# Editing a minibinder against a SnoaL-like protein

The target was a SnoaL-like domain-containing protein from Hypocreales.

Target sequence: MAPTKDQIAALLQQNPLHKHVKKDDPGSLLHFGGLEDLFTDNIHISIPGLGIDIHGSEALSASDAHPDVPPLTDIINTDHPVEALPPHIIGGGDDDWAVAILGSKATTHSGEPWNHETVGLIHFTPEGKIDAVKAYIDTQHVVKHLDAHKK

Starting binder sequence: SRVARRLREFAERIGYTPREIRWILRQQRRFRRFLIRLGISPDFVDRAYEYRIEEFRQEYEESGGDKERGKRRLRRFVILMFIPAILAFL

Backbone model:
Amino acid sequence: MAPTKDQIAALLQQNPLHKHVKKDDPGSLLHFGGLEDLFTDNIHISIPGLGIDIHGSEALSASDAHPDVPPLTDIINTDHPVEALPPHIIGGGDDDWAVAILGSKATTHSGEPWNHETVGLIHFTPEGKIDAVKAYIDTQHVVKHLDAHKK
Amino acid sequence: SRVARRLREFAERIGYTPREIRWILRQQRRFRRFLIRLGISPDFVDRAYEYRIEEFRQEYEESGGDKERGKRRLRRFVILMFIPAILAFL
């Protein structure tokens, strides 16, 4: 049974890097706030517009490694506020698939507005774990800013 | 760096190829930069990596040198470094 829409929205609004991180326990940082318990070992991660196609069983054979997706911090200037828009979730519950419409507003390192919306597809196992994530992004928007901030 | 050396040594010990190891190290460097840009001190990030690498080594030795288990453990760890970046796009 997949999580409900509300459960999925709450999951997507978590900050996995800050959940239960203890300053005197560096290991707590790289347990990802419990996210490692939510994803299967064979997870399939796909971002077709960026040429990303990662399978948990094959991720390290990434000899055809598409250009690594740089962290958004290469584009987004975190010295300015970053606003995550409320997620809109379709599906889940009785459906093993959910569609998440996510958006963010931020400022790029060149001072331009970042106003990007992404459609993510999430597949759940019968146990409620995530075994596939697909993201469809505005590739022209992303590539434009990557080229402008090449590094 | 000390993290990169220890990670490379472990990946070699459990049987990853040089090509796979270069990819692993690149993902670690990218995720490290991501964490630092989020405001986490470089020293804390590096200690977190050393802790996790040592944990993988201990698990590997406790398994009696099960290379496939070691590879599976490290593969999962590397893939998890992608998930926060992907969620940021999502």

Every structure and every statement about binding here came from computational prediction, and none from measurement.

## Helices 2 and 4 and the binder's tail

Trial 1 made two edits to the binder, F to H at position 34 in helix 2 and R to V at position 76 in helix 4. Predicted binding was improved. F34 had only grazed the target's L17 and T73, whereas H34 rested against the target's P71 and T73 and hydrogen-bonded to the latter, something a phenyl ring cannot do. V76 gave up the arginine's salt bridge to the target's D41 and its hydrogen bond to the backbone of E36, and settled against E36 and F39.

The binder's own neighbouring arginines took up those acidic residues, with R72 lying against D41 and R73 forming a salt bridge to E36. That may have made R76 dispensable, although neither edit could be credited alone. Both were carried forward, and this design became the reference, the best so far and the basis for the next edit.

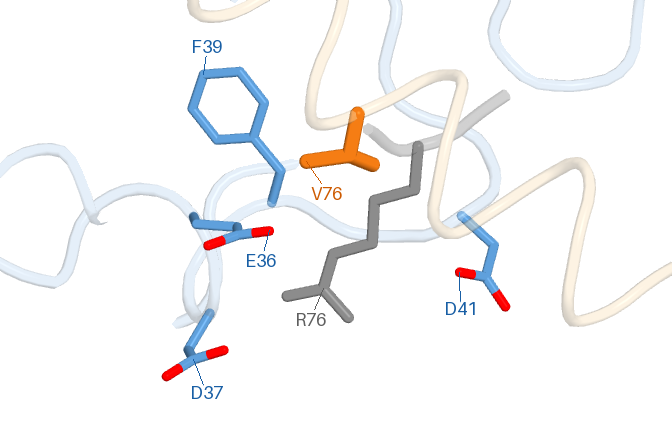
R to V at position 76 is shown with the old side chain in gray, the new one in orange and the target's E36, D37, F39 and D41 in blue. Each close-up shows one of several predicted models, with close polar atoms joined by dashes; the description keeps to bonds found in a majority of the models.

Trial 2 changed F to A at position 77 in helix 4, and the variant was predicted to bind far worse. F77 had pressed its ring against the target's L30 and F32. With alanine there, the binder could no longer be placed reliably on the target. A methyl group presumably left too much of this hydrophobic patch uncovered, and the reference kept F77.

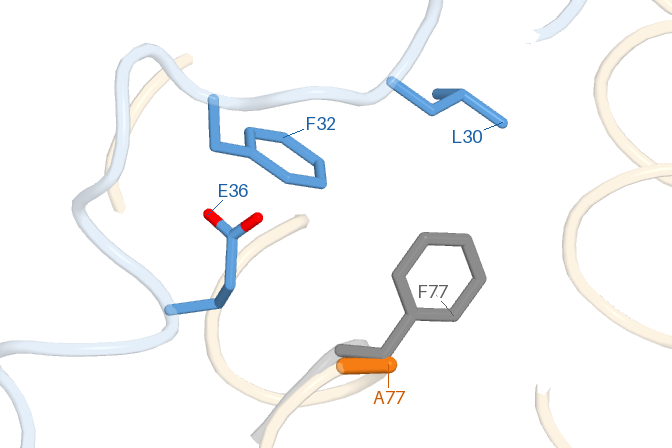
F to A at position 77 is shown beside the target's L30, F32 and E36.

In trial 3, the edit was I to D at position 86, in the binder's C-terminal tail. The predicted effect was positive. I86 had made only glancing contact with the target's L50, I52, V69 and L72. D86 sat against L72, while the binder's L90 lost its contact with the target's L102. These contacts did not explain the gain, since an aspartate is no obvious partner for a leucine. The variant became the new reference.

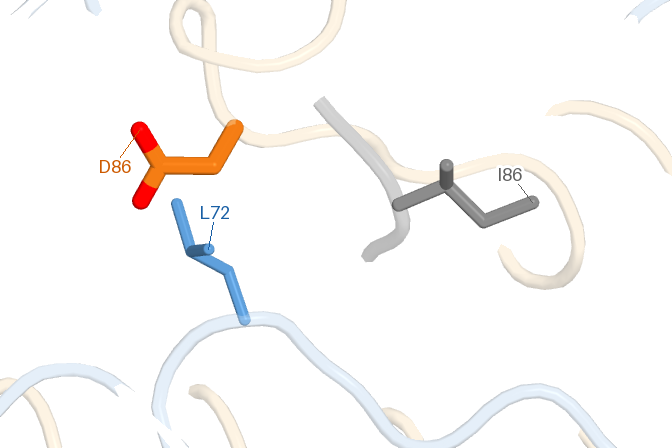
I to D at position 86 is shown near the target's L72, with the old binder superimposed on the new pose.

## Helix 2 and the surface facing it

Trial 4 replaced R with E at position 19 in helix 2, and predicted binding was sharply reduced. R19 had formed a salt bridge with the target's D64 and a hydrogen bond to the backbone of S61. Glutamate instead brought a negative charge close to D64, so an attraction probably became a repulsion. Further along the helix, the binder's H34 also came away from the target's T73. The edit was not kept.

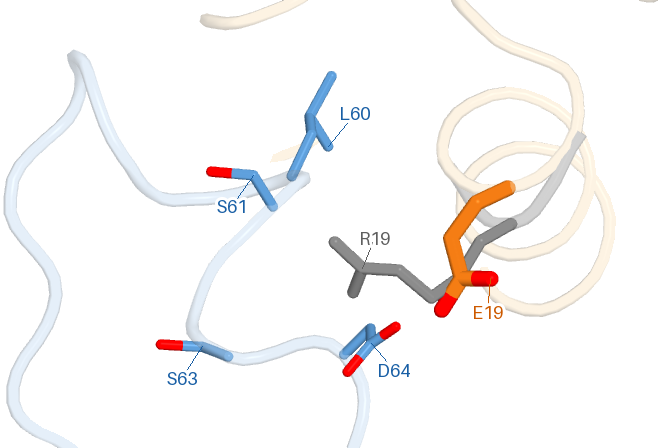
R to E at position 19 is shown with the target's L60, S61, S63 and D64.

Trial 5 changed F to M at position 31, also in helix 2. This design was predicted to bind much worse. F31 had spanned the target's L17, L30 and F32, but methionine reached only L17. The binder's A48 also lost the target's L30, and its R52 lost the salt bridge to E36. Methionine is hydrophobic too, so the likely shortfall was shape: a slim, flexible chain covered less than a broad ring. F31 stayed.

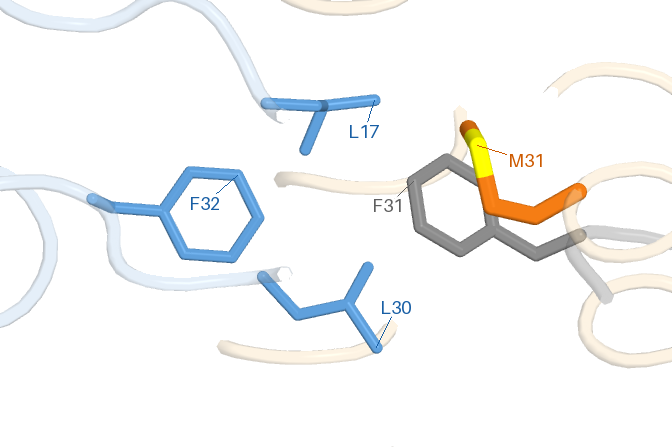
F to M at position 31 is shown with the target's L17, L30 and F32.

Trial 6 combined I to W at position 24 in helix 2 with R to N at position 73 in helix 4. The predicted effect was strongly negative. In the reference, I24 lay against the target's L60 and R73 paired with the target's E36. The variant gave no trustworthy arrangement of the complex, so its contacts could not be read. Tryptophan may have been too bulky, or the short, neutral asparagine may have cost a useful charge pair. Both edits were dropped.

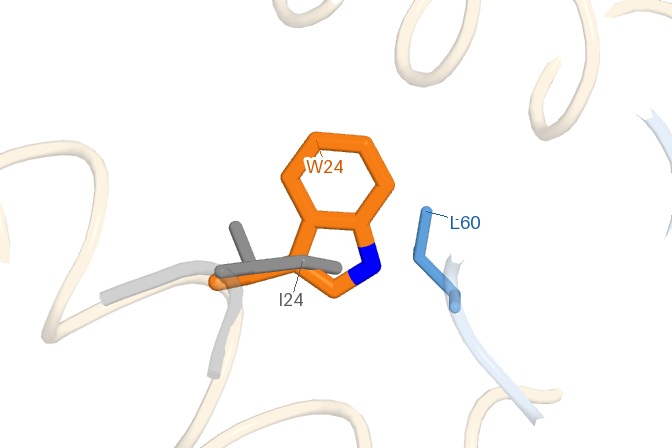
I to W at position 24 is shown by the target's L60, with the variant superimposed on the earlier design's pose.

## Around the target's L29 and L30

In trial 7, V became Q at position 45 in helix 3, and predicted binding fell steeply. V45 had just brushed the target's L29, and glutamine made fuller contact with it. Elsewhere, the binder's L38 gained contact with the target's T78, the backbone of its F89 gained a hydrogen bond to S104, and its W23 lost S63. The contacts offered no clear explanation, though a polar amide may have been a poor neighbour for leucine. The reference was retained.

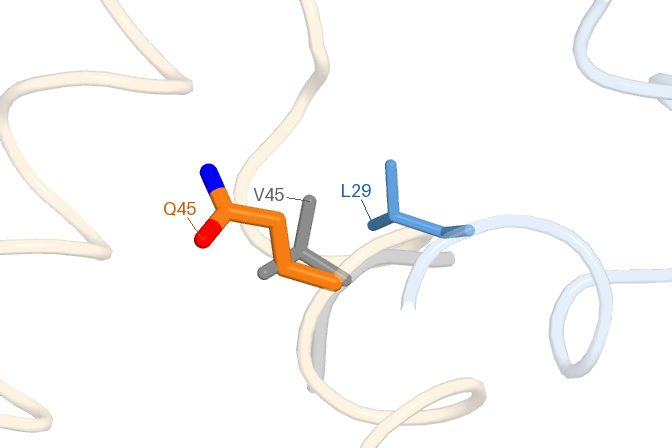
V to Q at position 45 is shown next to the target's L29.

Trial 8 changed A to V at position 48 in helix 3. The variant was predicted to bind far worse. A48 had nestled among the target's P26, L29 and L30, and with valine the prediction failed to settle on a dependable complex. The likeliest reading was that alanine already filled the space and a branched side chain pushed the surfaces apart. A48 remained.

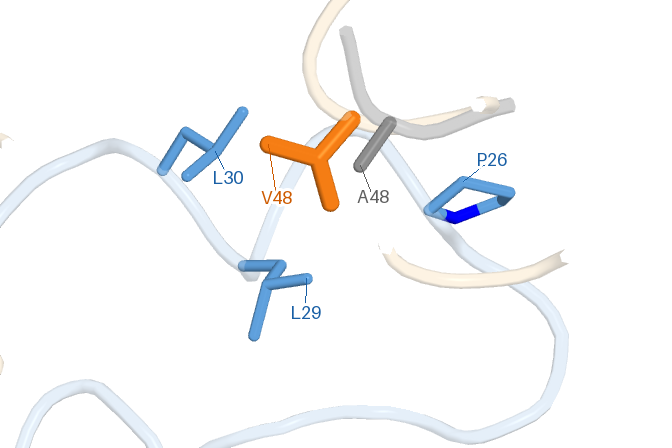
A to V at position 48 is shown among the target's P26, L29 and L30, with the variant overlaid on the earlier design's pose.

Trial 9 paired L to M at position 35 in helix 2 with F to L at position 56 in helix 3. Predicted binding was greatly reduced. L35 had lightly touched the target's L17, L29 and L30, and M35 leaned on L29. F56 had skimmed the target's E36, while L56 made no consistent contact. The binder's F31 lost the target's F32, and its I40 lost L29. The edited residues may therefore have helped position their neighbours, but their effects could not be separated. Neither edit was adopted.

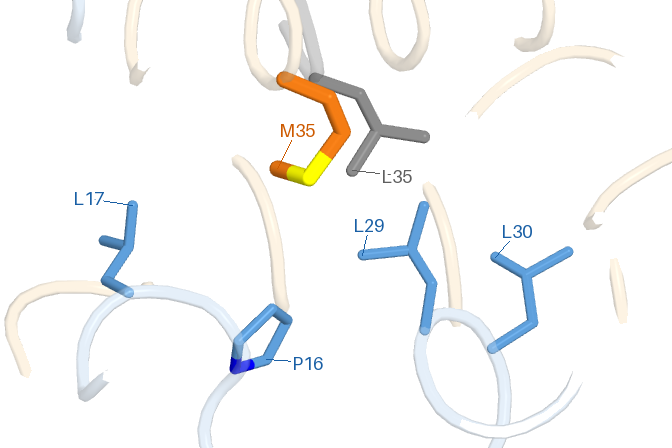
L to M at position 35 is shown with the target's P16, L17, L29 and L30.

Trial 10 made Y to L at position 16, in the loop before helix 2, and R to Q at position 52 in helix 3. The predicted effect was large and negative. L16 kept the tyrosine's contact with the target's L60. R52, however, had lain along the target's L30 and H31, hydrogen-bonded to the backbone of L30 and formed a salt bridge with E36. The shorter, uncharged Q52 only grazed L30 and H31, and the binder's R73 lost its bridge to E36 as well. This pointed toward position 52 without clearing the other edit, and both were discarded.

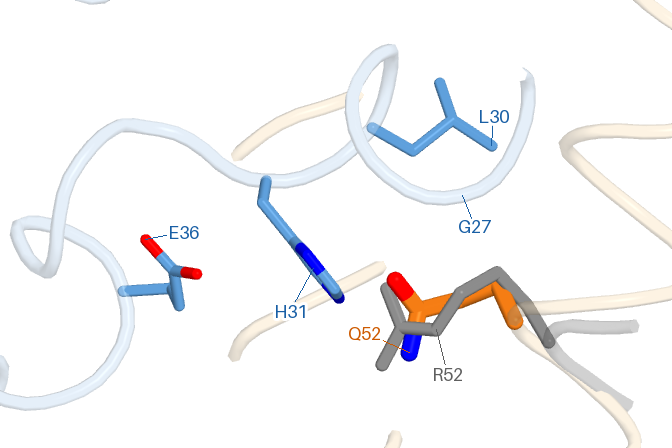
R to Q at position 52 is shown with the target's G27, L30, H31 and E36.

## Helices 4, 2 and 3 along the interface

Trial 11 made two edits in helix 4, R to N at position 75 and I to P at position 79. The design was predicted to bind much worse. N75 hydrogen-bonded to the backbone of the target's H55, G56 and E58, but lacked the arginine's salt bridge to D41. P79 kept the isoleucine's contact with the target's I54 and lost A59. Proline has no backbone NH and may have distorted the helix. Whichever edit was responsible, the added hydrogen bonds did not compensate, and the reference stood.

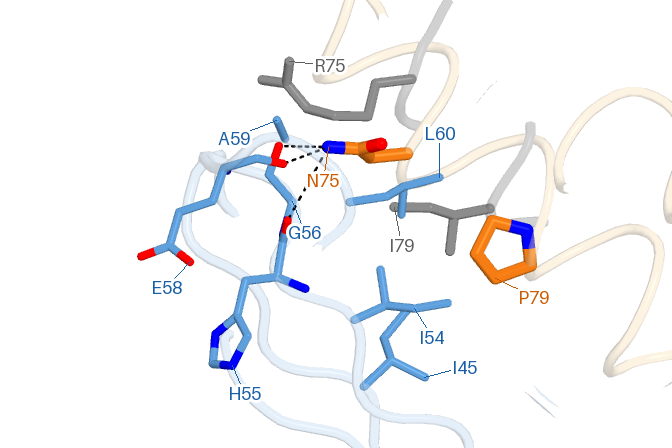
R to N at position 75 and I to P at position 79 are shown with the target's I45, I54, H55, G56, E58, A59 and L60.

Trial 12 returned to earlier sites, with R to L at position 19 and F to Y at position 77. Predicted binding was heavily reduced. L19 scarcely reached the target's D64 and could make neither the salt bridge nor the hydrogen bond to S61. Y77 still met the target's F32, but traded its hydrophobic contact with L30 for a hydrogen bond to that residue's backbone. Together with trials 2 and 4, this suggested a preference for a positive charge at 19 and a plain aromatic ring at 77, though either edit could have caused this loss. Neither was kept.

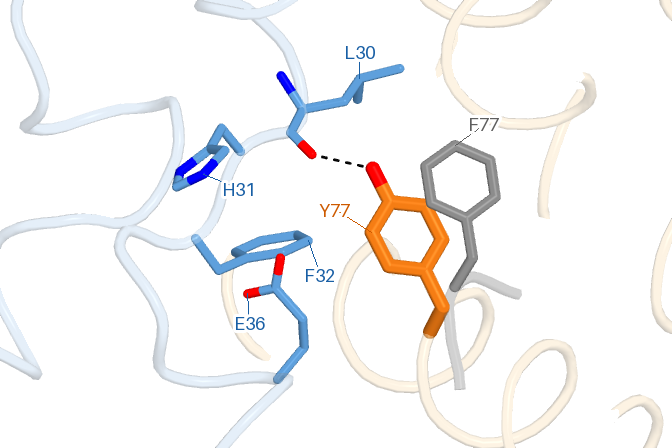
F to Y at position 77 is shown with the target's L30, H31, F32 and E36.

In trial 13, R became Q at position 30 in helix 2, and R became N at position 47 in helix 3. The variant was predicted to bind worse, though the drop was less severe. R30 had hydrogen-bonded to the backbone of the target's V69, whereas Q30 merely brushed P71. N47 sat more closely against the target's P26 than the arginine had. The binder's H34 also lost its hydrogen bond to the target's T73. Weaker anchoring of helix 2 was a plausible but untested cause, and the reference did not change.

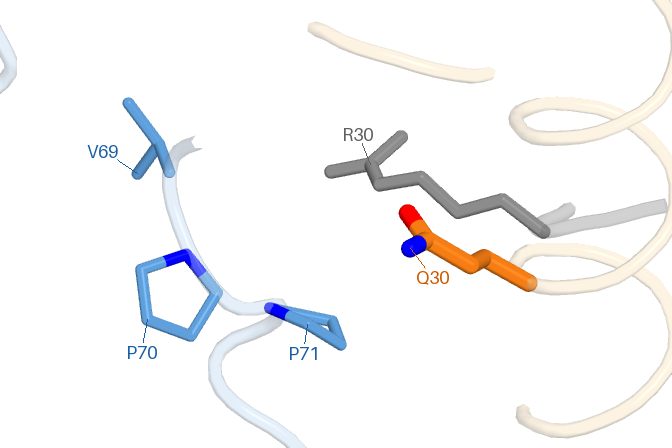
R to Q at position 30 is shown with the target's V69, P70 and P71.

## The tail and positions 82 and 48

Trial 14 combined F to Y at position 82 in helix 4 with L to P at position 90, the tip of the tail. Predicted binding was improved. Y82 preserved the ring's contacts with the target's I52, I54 and H66, and added a hydrogen bond to the backbone of P67. L90 had no stable partner in the reference, while P90 lay against the target's L102, G103 and S104 in a strand. At the chain's end, proline had no helix to disrupt and may have steadied the tail. Either edit could have supplied the gain, and both entered the new reference.

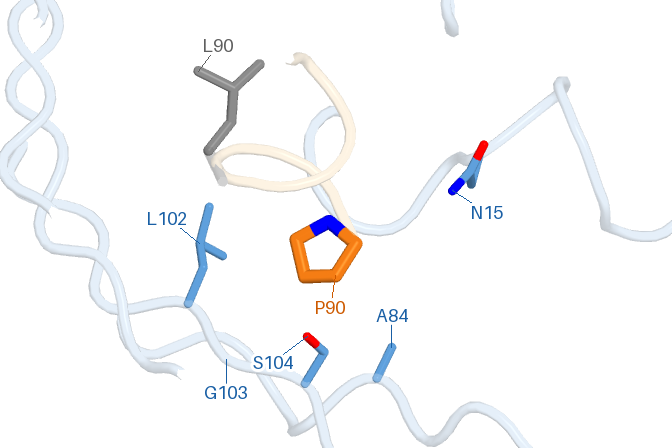
L to P at position 90 is shown with the target's N15, A84, L102, G103 and S104, with the old binder superimposed on the new pose.

Trial 15 changed A to G at position 48 and Y to G at position 82. The predicted effect was strongly negative. G48 kept only faint contact with the target's P26 and L30, and G82 lost all the tyrosine's contacts. Glycine both removes a side chain and tends to destabilize helices, so either site could have been to blame. Alongside trial 8, the result was consistent with alanine being the size that fitted position 48. Both edits were set aside.

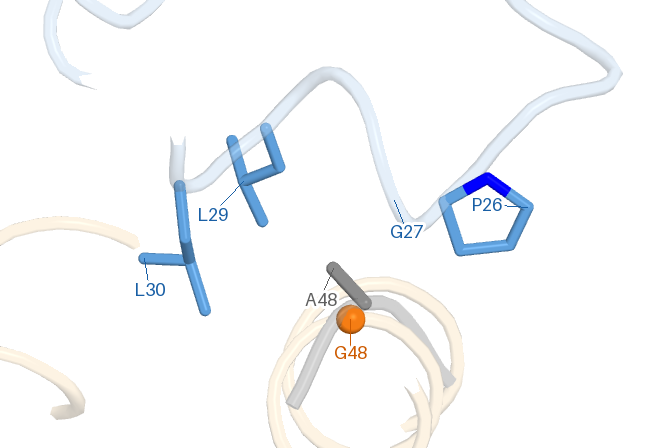
A to G at position 48 is shown with the target's P26, G27, L29 and L30.

## What this target asks of a binder

The best design overall came from trial 14 and was predicted to bind far better than the start, with a confidently modelled interface. It carried F to H at position 34, R to V at position 76, Y in place of F at position 82, I to D at position 86 and L to P at position 90.

Final binder sequence: SRVARRLREFAERIGYTPREIRWILRQQRRFRRHLIRLGISPDFVDRAYEYRIEEFRQEYEESGGDKERGKRRLRVFVILMYIPADLAFP

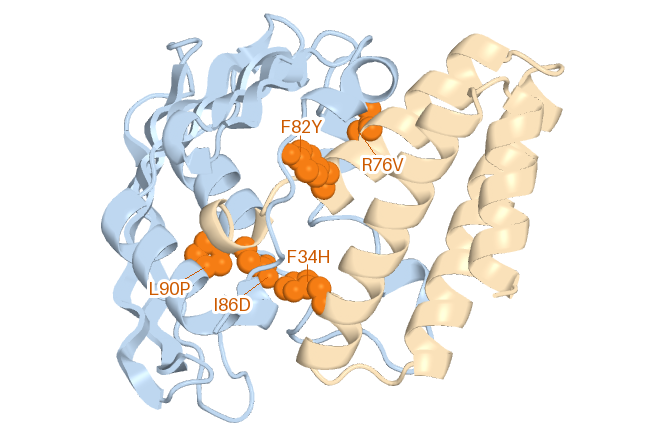
The whole final complex is shown with the target in pale blue, the binder in pale orange and the side chains that differ from the start as orange spheres.

The predictions favored close hydrophobic cover of the target's L17, P26, L29, L30 and F32, with phenylalanine at binder positions 31 and 77 and a small alanine at 48. They also favored arginine facing the target's acidic residues, most clearly at binder position 19 opposite D64. Edits made in pairs suggested the same for 52 and 73 opposite E36, and for 75 opposite D41.

Around this core, the favored design combined H34 against the target's T73, V76 against F39, D86 by L72 and N15, and P90 against the strand at L102. Its Y82 added a hydrogen bond while keeping its ring contacts.

The predictions argued against a negative charge near the target's D64, smaller or slimmer replacements for the core phenylalanines, extra bulk at binder position 48 and glutamine at 45. More tentatively, they disfavored proline or glycine within the interface helices, and hydrogen bonds gained at the expense of a salt bridge or a snug hydrophobic fit.